A lone arginine stands among the leucines, isoleucines and methionines that line a stretch of loops on acyl-ACP:UDP-N-acetylglucosamine O-acyltransferase from Enterobacteriaceae. That surface is the target for a 90-residue helical minibinder. Every structure and every change in binding described here comes from computation, not experiment.

The target, possibly just one domain of the enzyme: MTKVGSDNLLMINAHVAHDCTVGNRCILANNATLAGHVSVDDFAIIGGMTAVHQFCIIGAHVMVGGCSGVAQDVPPVCDCAG

The starting binder: SSIKEESRLDREMLKKYKTNEERWKVMEEIIRKKAKRILKRAKKIKSKRALRMYDMLLDFLKRQKKQGKDVDEVLDMADLIMAEMEREAS

This is the structural model for those sequences.
Amino acid sequence: MTKVGSDNLLMINAHVAHDCTVGNRCILANNATLAGHVSVDDFAIIGGMTAVHQFCIIGAHVMVGGCSGVAQDVPPVCDCAG
Amino acid sequence: SSIKEESRLDREMLKKYKTNEERWKVMEEIIRKKAKRILKRAKKIKSKRALRMYDMLLDFLKRQKKQGKDVDEVLDMADLIMAEMEREAS
């Protein structure tokens, strides 16, 4: 079952497939596509026309650029000044 | 659309600045000015989604600045958010 948290922005034609988990305060830009069993942690940003492959985990505060293909887990980014 | 045309002009103006720090200051001002214009329309029609998008845009700018992101990457995303805000406010 797909679960989507609070305060997310899903832009035009963003697609979240089955069995995904999307955290809070995420941005999925135009036509961003999550395949099945994808996890997107808090504050992550998926660029326009980017596809995230099945079973990938996108760490917190990550920004994935547009027109990309994500085939591996992306570790979180520190939300700090340094 | 007006956001797309303004974006082209903004990118040309940003080329006049040499450091990422200078470009960030100018880009932030440009985005805030445009976003406030759209926000004014969103308030008039009471669009909750457009108001939320304004808050998310400001938070996005703050976080990307802390991460030292390049101006061009940030402007691409900001333009997408503002274009959708404009559609919501129309």

The binder meets the target with helix 3, helix 4 and the loop between them. Each step mutates the parent sequence, meaning the best binder so far.

The first step is Met56→Leu/Lys69→Tyr/Glu73→Ser/Leu80→Ala. Met56 rests on target Asn8 and Leu9, Lys69 and Glu73 lie against target Met63, and Leu80 grazes the surface near target Met11. The variant scores below the parent. It has no reliable docked structure, so the loss cannot be traced to any one mutation.

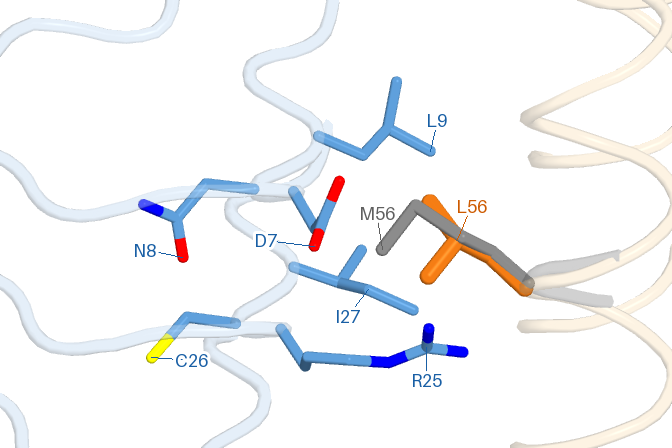
Met56→Leu near target Asn8, Leu9 and Ile27, with the old side chain gray, the new one orange and the target's residues blue. Only one of the repeated predictions is pictured each time, with dashes for its possible hydrogen bonds; a bond that most other predictions lack is treated as absent in the text.

Arg52→Lys changes a helix 3 residue that hydrogen-bonds to the backbone of target Asn8. This is predicted to stabilize the complex, and Lys52 is kept. Lysine preserves the bond and also leans on target Asp7, although binder Arg87 loses target Ile12. The slimmer cation may simply fit better beside this acidic loop.

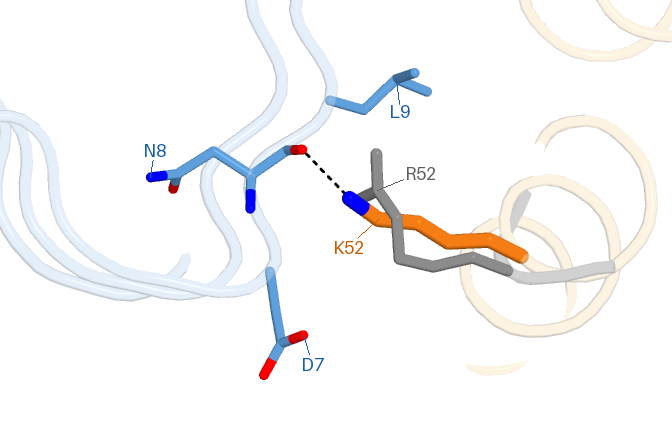
Arg52→Lys beside target Asp7, Asn8 and Leu9.

In Met56→Phe/Leu80→Asp, the methionine covers target Asn8, Leu9 and Ile27, while the helix 4 leucine only skims the area around target Met11 and Asn30. The pair is superior by the score and joins the parent sequence. Phe56 extends the packing to target Asp7 and Arg25, and Asp80 remains a light contact. A broad ring filling this patch is the likelier explanation, though the mutations are not tested apart.

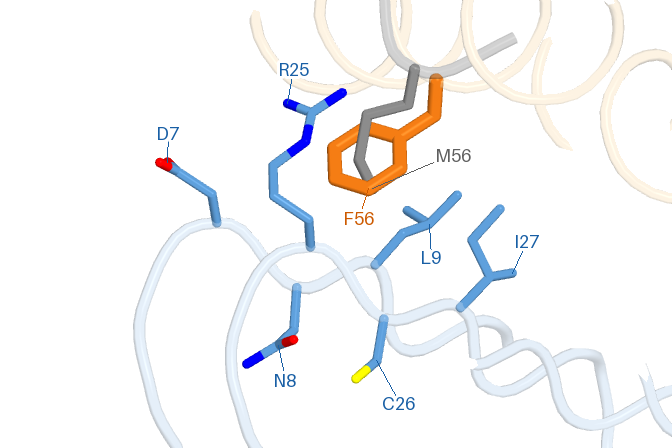
Met56→Phe among target Asp7, Asn8, Leu9, Arg25 and Ile27.

Next comes Arg49→Lys/Lys52→Pro/Glu73→Ser/Glu84→Leu. Binder Arg49, Lys52 and Glu84 hydrogen-bond to the target backbone at Leu10, Asn8 and Ile12 respectively, and Glu73 brushes target Met63. The result is expected to be a much weaker binder, and no convincing placement emerges. Proline and leucine side chains cannot make those bonds, and proline may also distort helix 3.

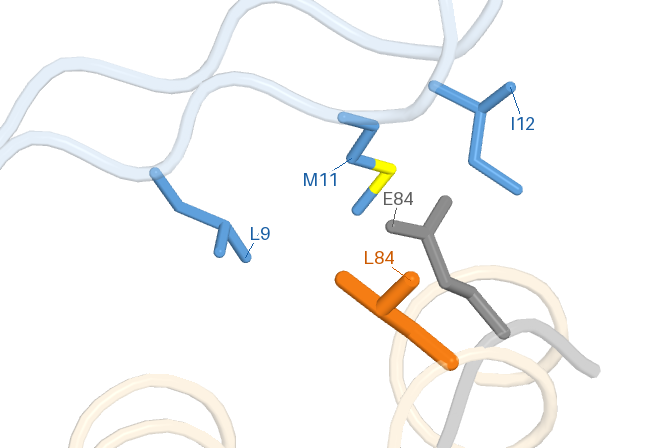
Glu84→Leu near target Met11 and Ile12.

Asp55→Met/Gln67→Trp replaces an aspartate paired with target Arg25 and a glutamine that bonds to the backbone of target His61 and touches Val77. The score falls far below the parent's. Met55 makes no lasting contact, and Trp67 lies against target His61 and Asp79 without the backbone bond. Giving up polar partnerships for bulk probably accounts for the drop.

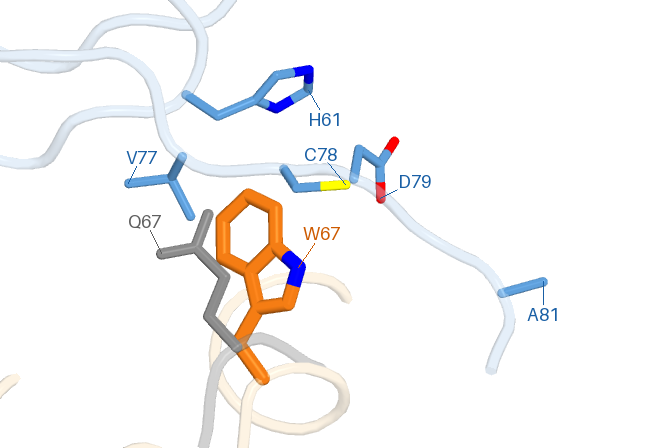
Gln67→Trp near target His61, Val77 and Asp79.

Phe56→Ala/Arg63→Gln exchanges the ring on the target's Leu9 patch and an arginine that packs on target Phe43 and forms a salt bridge with Asp79. Together they are predicted to destabilize the complex. Gln63 finds hydrogen bonds to target His61 and the Phe43 backbone, but Ala56 reaches only Leu9. The vacated patch is a plausible cause.

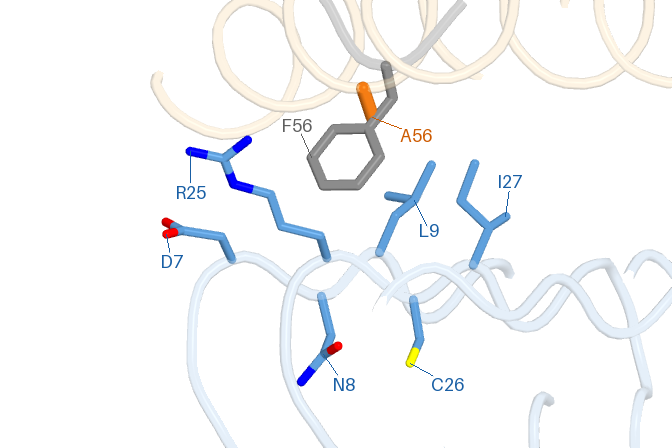
Phe56→Ala facing target Leu9, Arg25 and Ile27.

Arg63→Gln/Lys66→Asp alters two helix 3 residues that both pair with target Asp79. Lys66 also contacts the target's tail, from Cys80 to Gly82. This variant is far inferior by the score. The binder shifts, Gln63 makes only glancing contacts, and Asp66 lets go. Removing both positive charges while placing a negative one near target Asp79 likely turns attraction into repulsion.

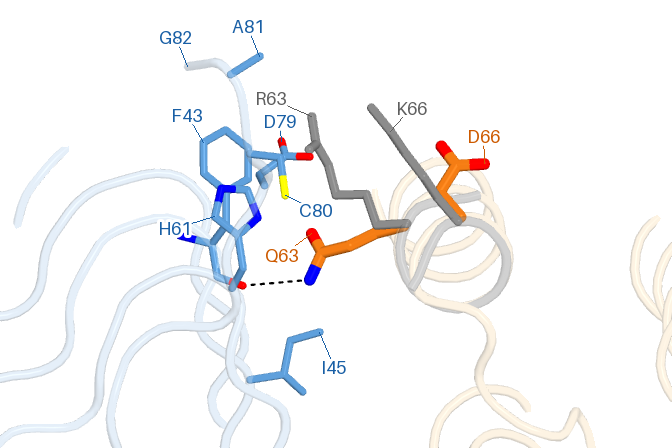
Arg63→Gln/Lys66→Asp near target Phe43, His61, Asp79 and Ala81.

With Phe56→Met/Gly68→Leu/Asp72→Glu/Asp80→Glu, the old residues are the ring spanning target Asp7 to Ile27, two with no steady target contact, and an aspartate just reaching target Met11 and Asn30. The model predicts a much weaker binder. Met56 misses target Asp7 and Asn8, Glu80 stays marginal, and binder Glu84 loses its hold on target Ile12. Reduced packing may contribute, as may strain from replacing the loop glycine.

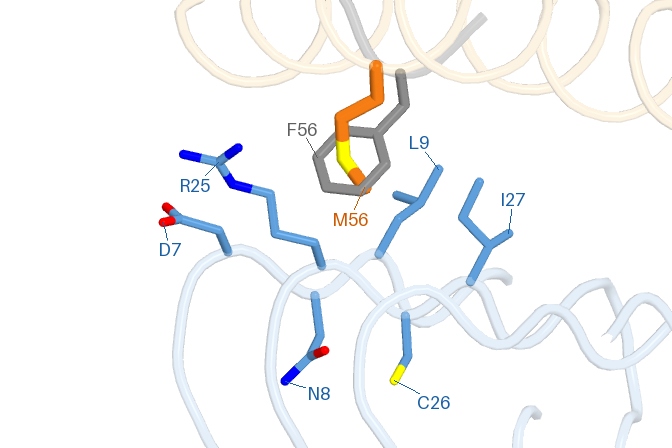
Phe56→Met near target Asp7, Asn8, Leu9, Arg25 and Ile27.

The following step is Met13→Lys/Phe60→Met/Gln67→Arg/Met77→Val. Met13, on helix 1, has no target partner. Phe60 covers target Ile45 and Met63, Met77 covers target Ala29 and Ile45, and Gln67 bonds to the backbone of target His61. The set scores above the parent, and all four are carried forward.

Arg67 keeps that backbone bond, adds another hydrogen bond to target His61 and pairs with target Asp79. Met60 settles on target Ile27 and Ile45, and Val77 on target Ile45 and Met63. Binder Lys69 and Val74 also gain contacts with target Met63. Both the added charge and the repacked center could help, and their shares cannot be separated.

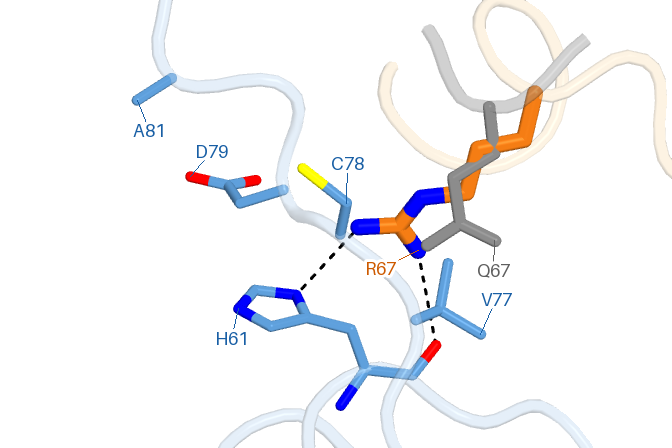
Gln67→Arg beside target His61, Val77 and Asp79.

Lys69→Met/Asp80→His/Glu84→Trp/Arg87→Ala acts on the loop and helix 4. Lys69 bonds to the backbone of target Met63, Asp80 bonds to target Asn30, Glu84 lies on target Met11 and Ile12, and Arg87 just reaches that isoleucine. The combination is predicted to destabilize the complex severely. With no trustworthy structure to inspect, lost hydrogen bonds and crowding by the new rings are only guesses.

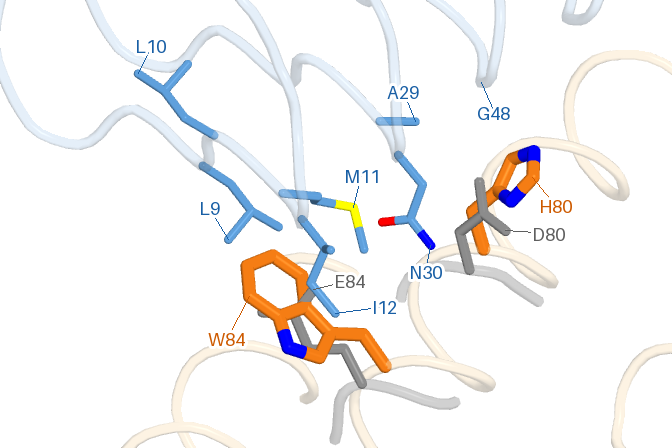
Asp80→His/Glu84→Trp near target Met11, Ile12 and Asn30.

Met82→Glu/Ala83→Glu involves two helix 4 residues with no steady target contact. The variant is expected to be a stronger binder and becomes the parent sequence. Neither glutamate engages the target, but their neighbors adjust: Asp80 meets target Ala29, Glu84 trades packing on target Ile12 for a bond to its backbone, Arg87 packs on that isoleucine, and Ile81 leaves target Leu9. The effect is presumably indirect, and the contacts do not fully explain it.

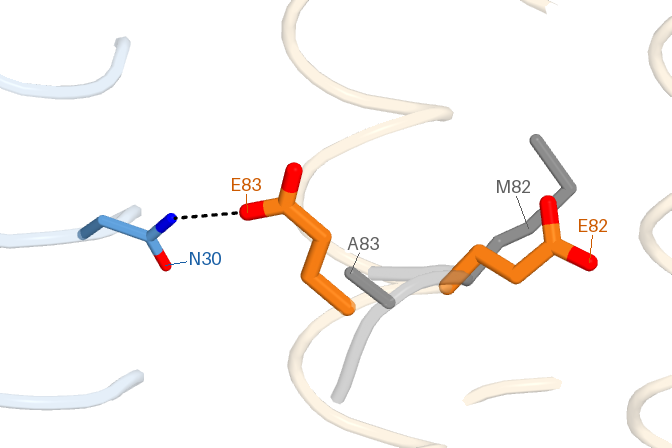
Met82→Glu/Ala83→Glu, with target Asn30 drawn.

In Lys66→Ile/Val74→Ile, the lysine rests on target Ala81 and the valine on target Met63. The pair is inferior by the score. Ile74 keeps its partner, whereas Ile66 hardly reaches the alanine. A long, positive side chain may be better suited to the target's tail near Asp79.

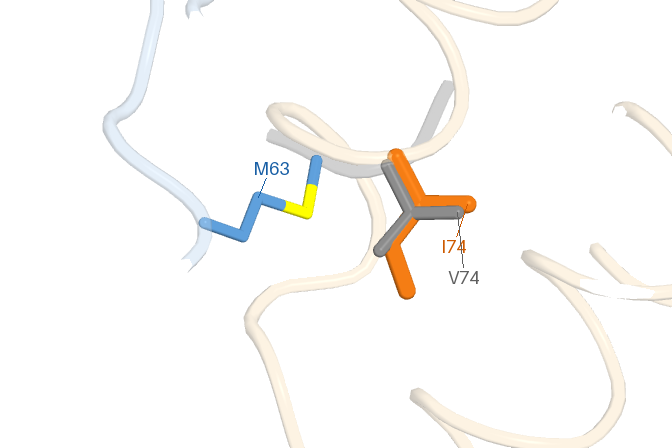
Val74→Ile against target Met63.

Met53→Gln/Lys62→Arg changes a methionine packed on target Leu9 and a lysine that grazes target Gly82. It scores below the parent. Gln53 only skims the leucine, Arg62 has no steady partner, and the helix 4 contacts reshuffle. A polar amide is probably a poorer cover for leucine than methionine is.

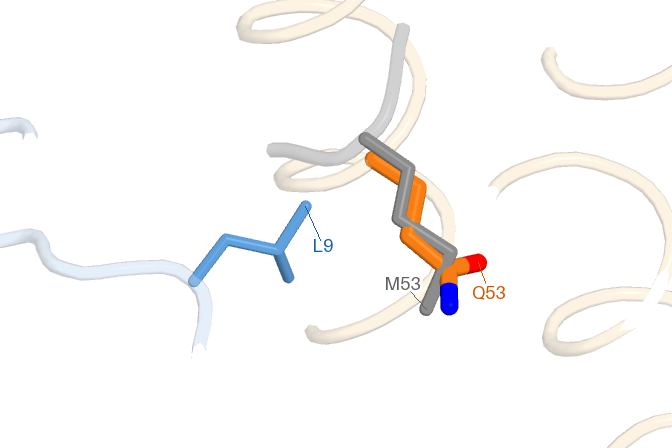
Met53→Gln beside target Leu9.

Arg63→Ile/Ile81→Leu replaces the arginine on target Phe43 and Asp79, along with an isoleucine on target Met11. A weaker binder is predicted. Leu81 retains its contact, but Ile63 makes none, and binder Lys52, Asp55 and Arg67 each lose a polar interaction. A short, branched side chain at 63 may seat helix 3 less well, though the leucine could share the blame.

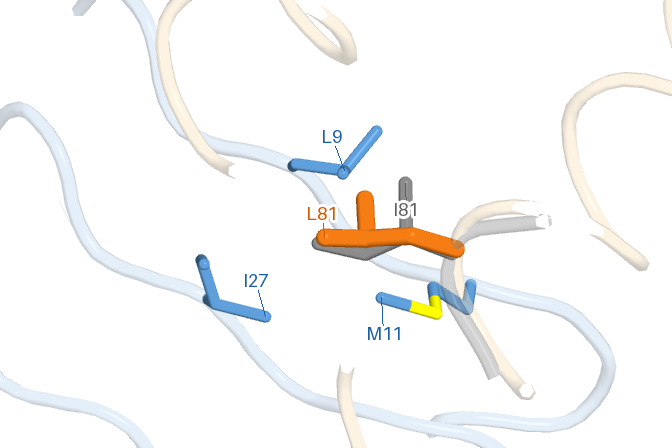
Ile81→Leu near target Leu9, Met11 and Ile27.

For Lys62→Pro/Glu73→Leu, the starting contacts are a faint one from the lysine to target Gly82 and packing of the glutamate on target Gly65. The variant scores far below the parent. Pro62 has no partner, and Leu73 only brushes target Met63 and Gly65. These small changes hardly explain so large a drop, which may instead reflect proline disrupting helix 3.

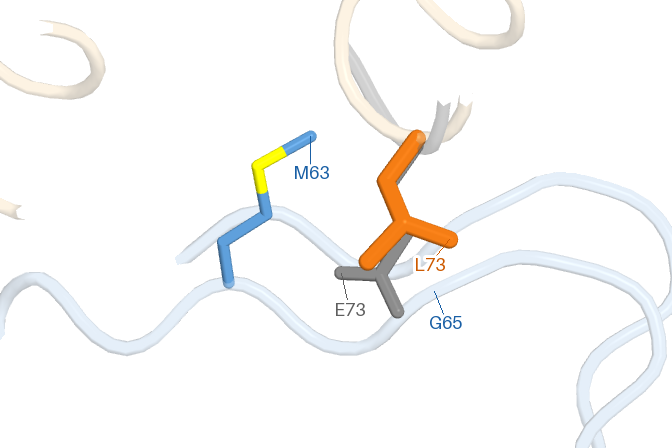
Glu73→Leu near target Met63 and Gly65.

Arg63→Lys, on its own, swaps the cation that lies on target Phe43 and pairs with Asp79. The score is essentially unchanged, and the parent stays. Lys63 touches both only lightly, and hydrogen bonds from binder Lys52 and Arg67 drop out. The arginine's salt bridge appears to matter less than its presence suggests.

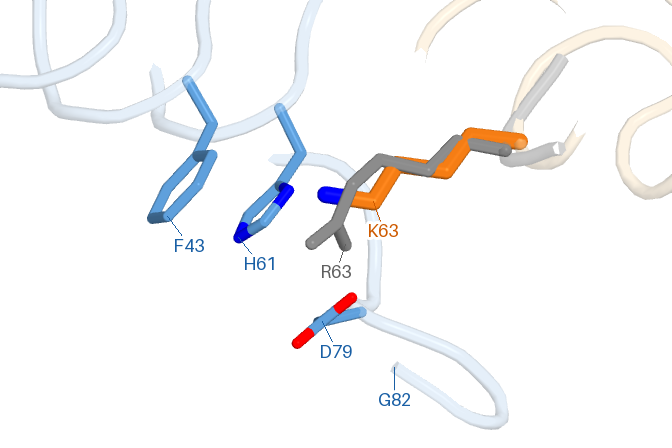
Arg63→Lys near target Phe43, His61 and Asp79.

Gln64→Val changes a helix 3 residue that packs on target Met63. This is predicted to destabilize the complex. Valine barely reaches the methionine, and binder Arg67 loses a hydrogen bond to target His61. Glutamine's length, or its better fit in a helix, seems to count for more than added hydrophobicity.

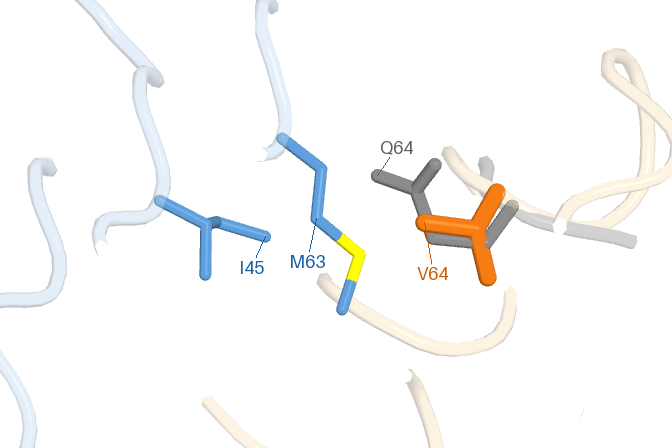
Gln64→Val near target Ile45 and Met63.

Arg63→Gln now appears alone, again replacing the partner of target Phe43 and Asp79. It scores about level with the parent, which is retained. Gln63 merely grazes the aspartate, so charge here looks dispensable, perhaps because binder Arg67 is nearby. That points toward Ala56 and Asp66 in the earlier pairings with this mutation, although those had a different parent.

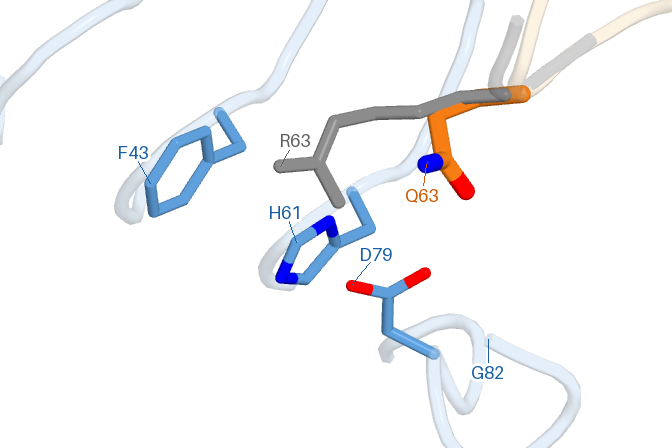
Arg63→Gln near target Phe43, His61 and Asp79.

Asp80→Gln/Ile81→Asp/Glu84→Ser/Arg87→Phe rewrites the face of helix 4 that covers target Met11, Ile12 and Ala29, including Glu84's bond to the Ile12 backbone. The variant is expected to be a far weaker binder, and it cannot be placed with confidence. A charge against target Met11 and the shortening of Glu84 are both plausible causes.

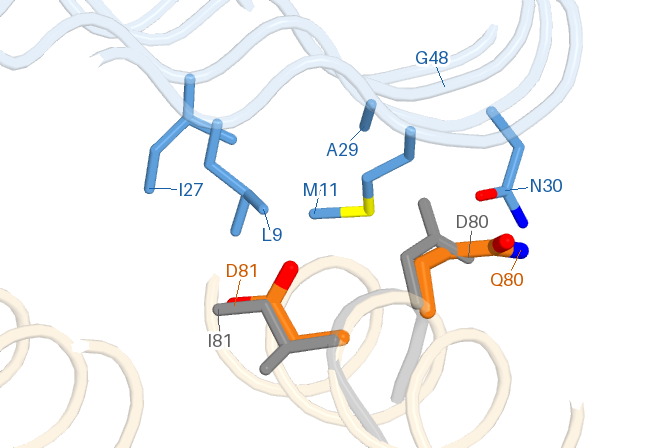
Asp80→Gln/Ile81→Asp near target Leu9, Met11 and Ala29, with the variant laid onto the parent's pose.

The best design overall carries Met13→Lys/Arg52→Lys/Met56→Phe/Phe60→Met/Gln67→Arg/Met77→Val/Leu80→Asp/Met82→Glu/Ala83→Glu. It scores far above the starting binder, and its interface is predicted with confidence.

Its sequence: SSIKEESRLDREKLKKYKTNEERWKVMEEIIRKKAKRILKRAKKIKSKRALKMYDFLLDMLKRQKKRGKDVDEVLDVADDIEEEMEREAS

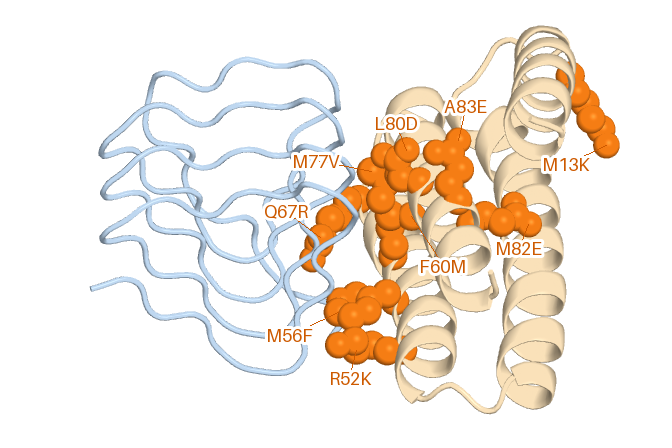
The final complex, with the target pale blue, the binder pale orange and side chains that differ from the start as orange spheres.

For this target, the predictions favor a hydrophobic center with polar anchors around it. Binder position 56 does best with a broad aromatic ring over target Leu9, Ile27 and Arg25, flanked by Met53. Moderately sized nonpolar residues at 60, 74, 77 and 81 cover target Ile45, Met63 and Met11, and a glutamine at 64 reaches that same Met63.

Around them, the favored design uses long polar side chains to reach the target's loop backbone: Arg49 to Leu10, Lys52 to Asn8, Arg67 to His61, Lys69 to Met63 and Glu84 to Ile12. Binder Asp55 and Asp59 pair with the target's lone arginine, while positive residues face the Asp79 end, where position 63 accepts arginine, lysine or glutamine. Glutamates at 82 and 83 are favored together despite making no steady contact.

The predictions argue against prolines in helix 3, shrinking position 56, an acid at 66, valine at 64 and trading polar anchors for hydrophobic bulk. Most of these lessons come from grouped mutations, and the evidence for individual positions is cleanest at 52, 63 and 64.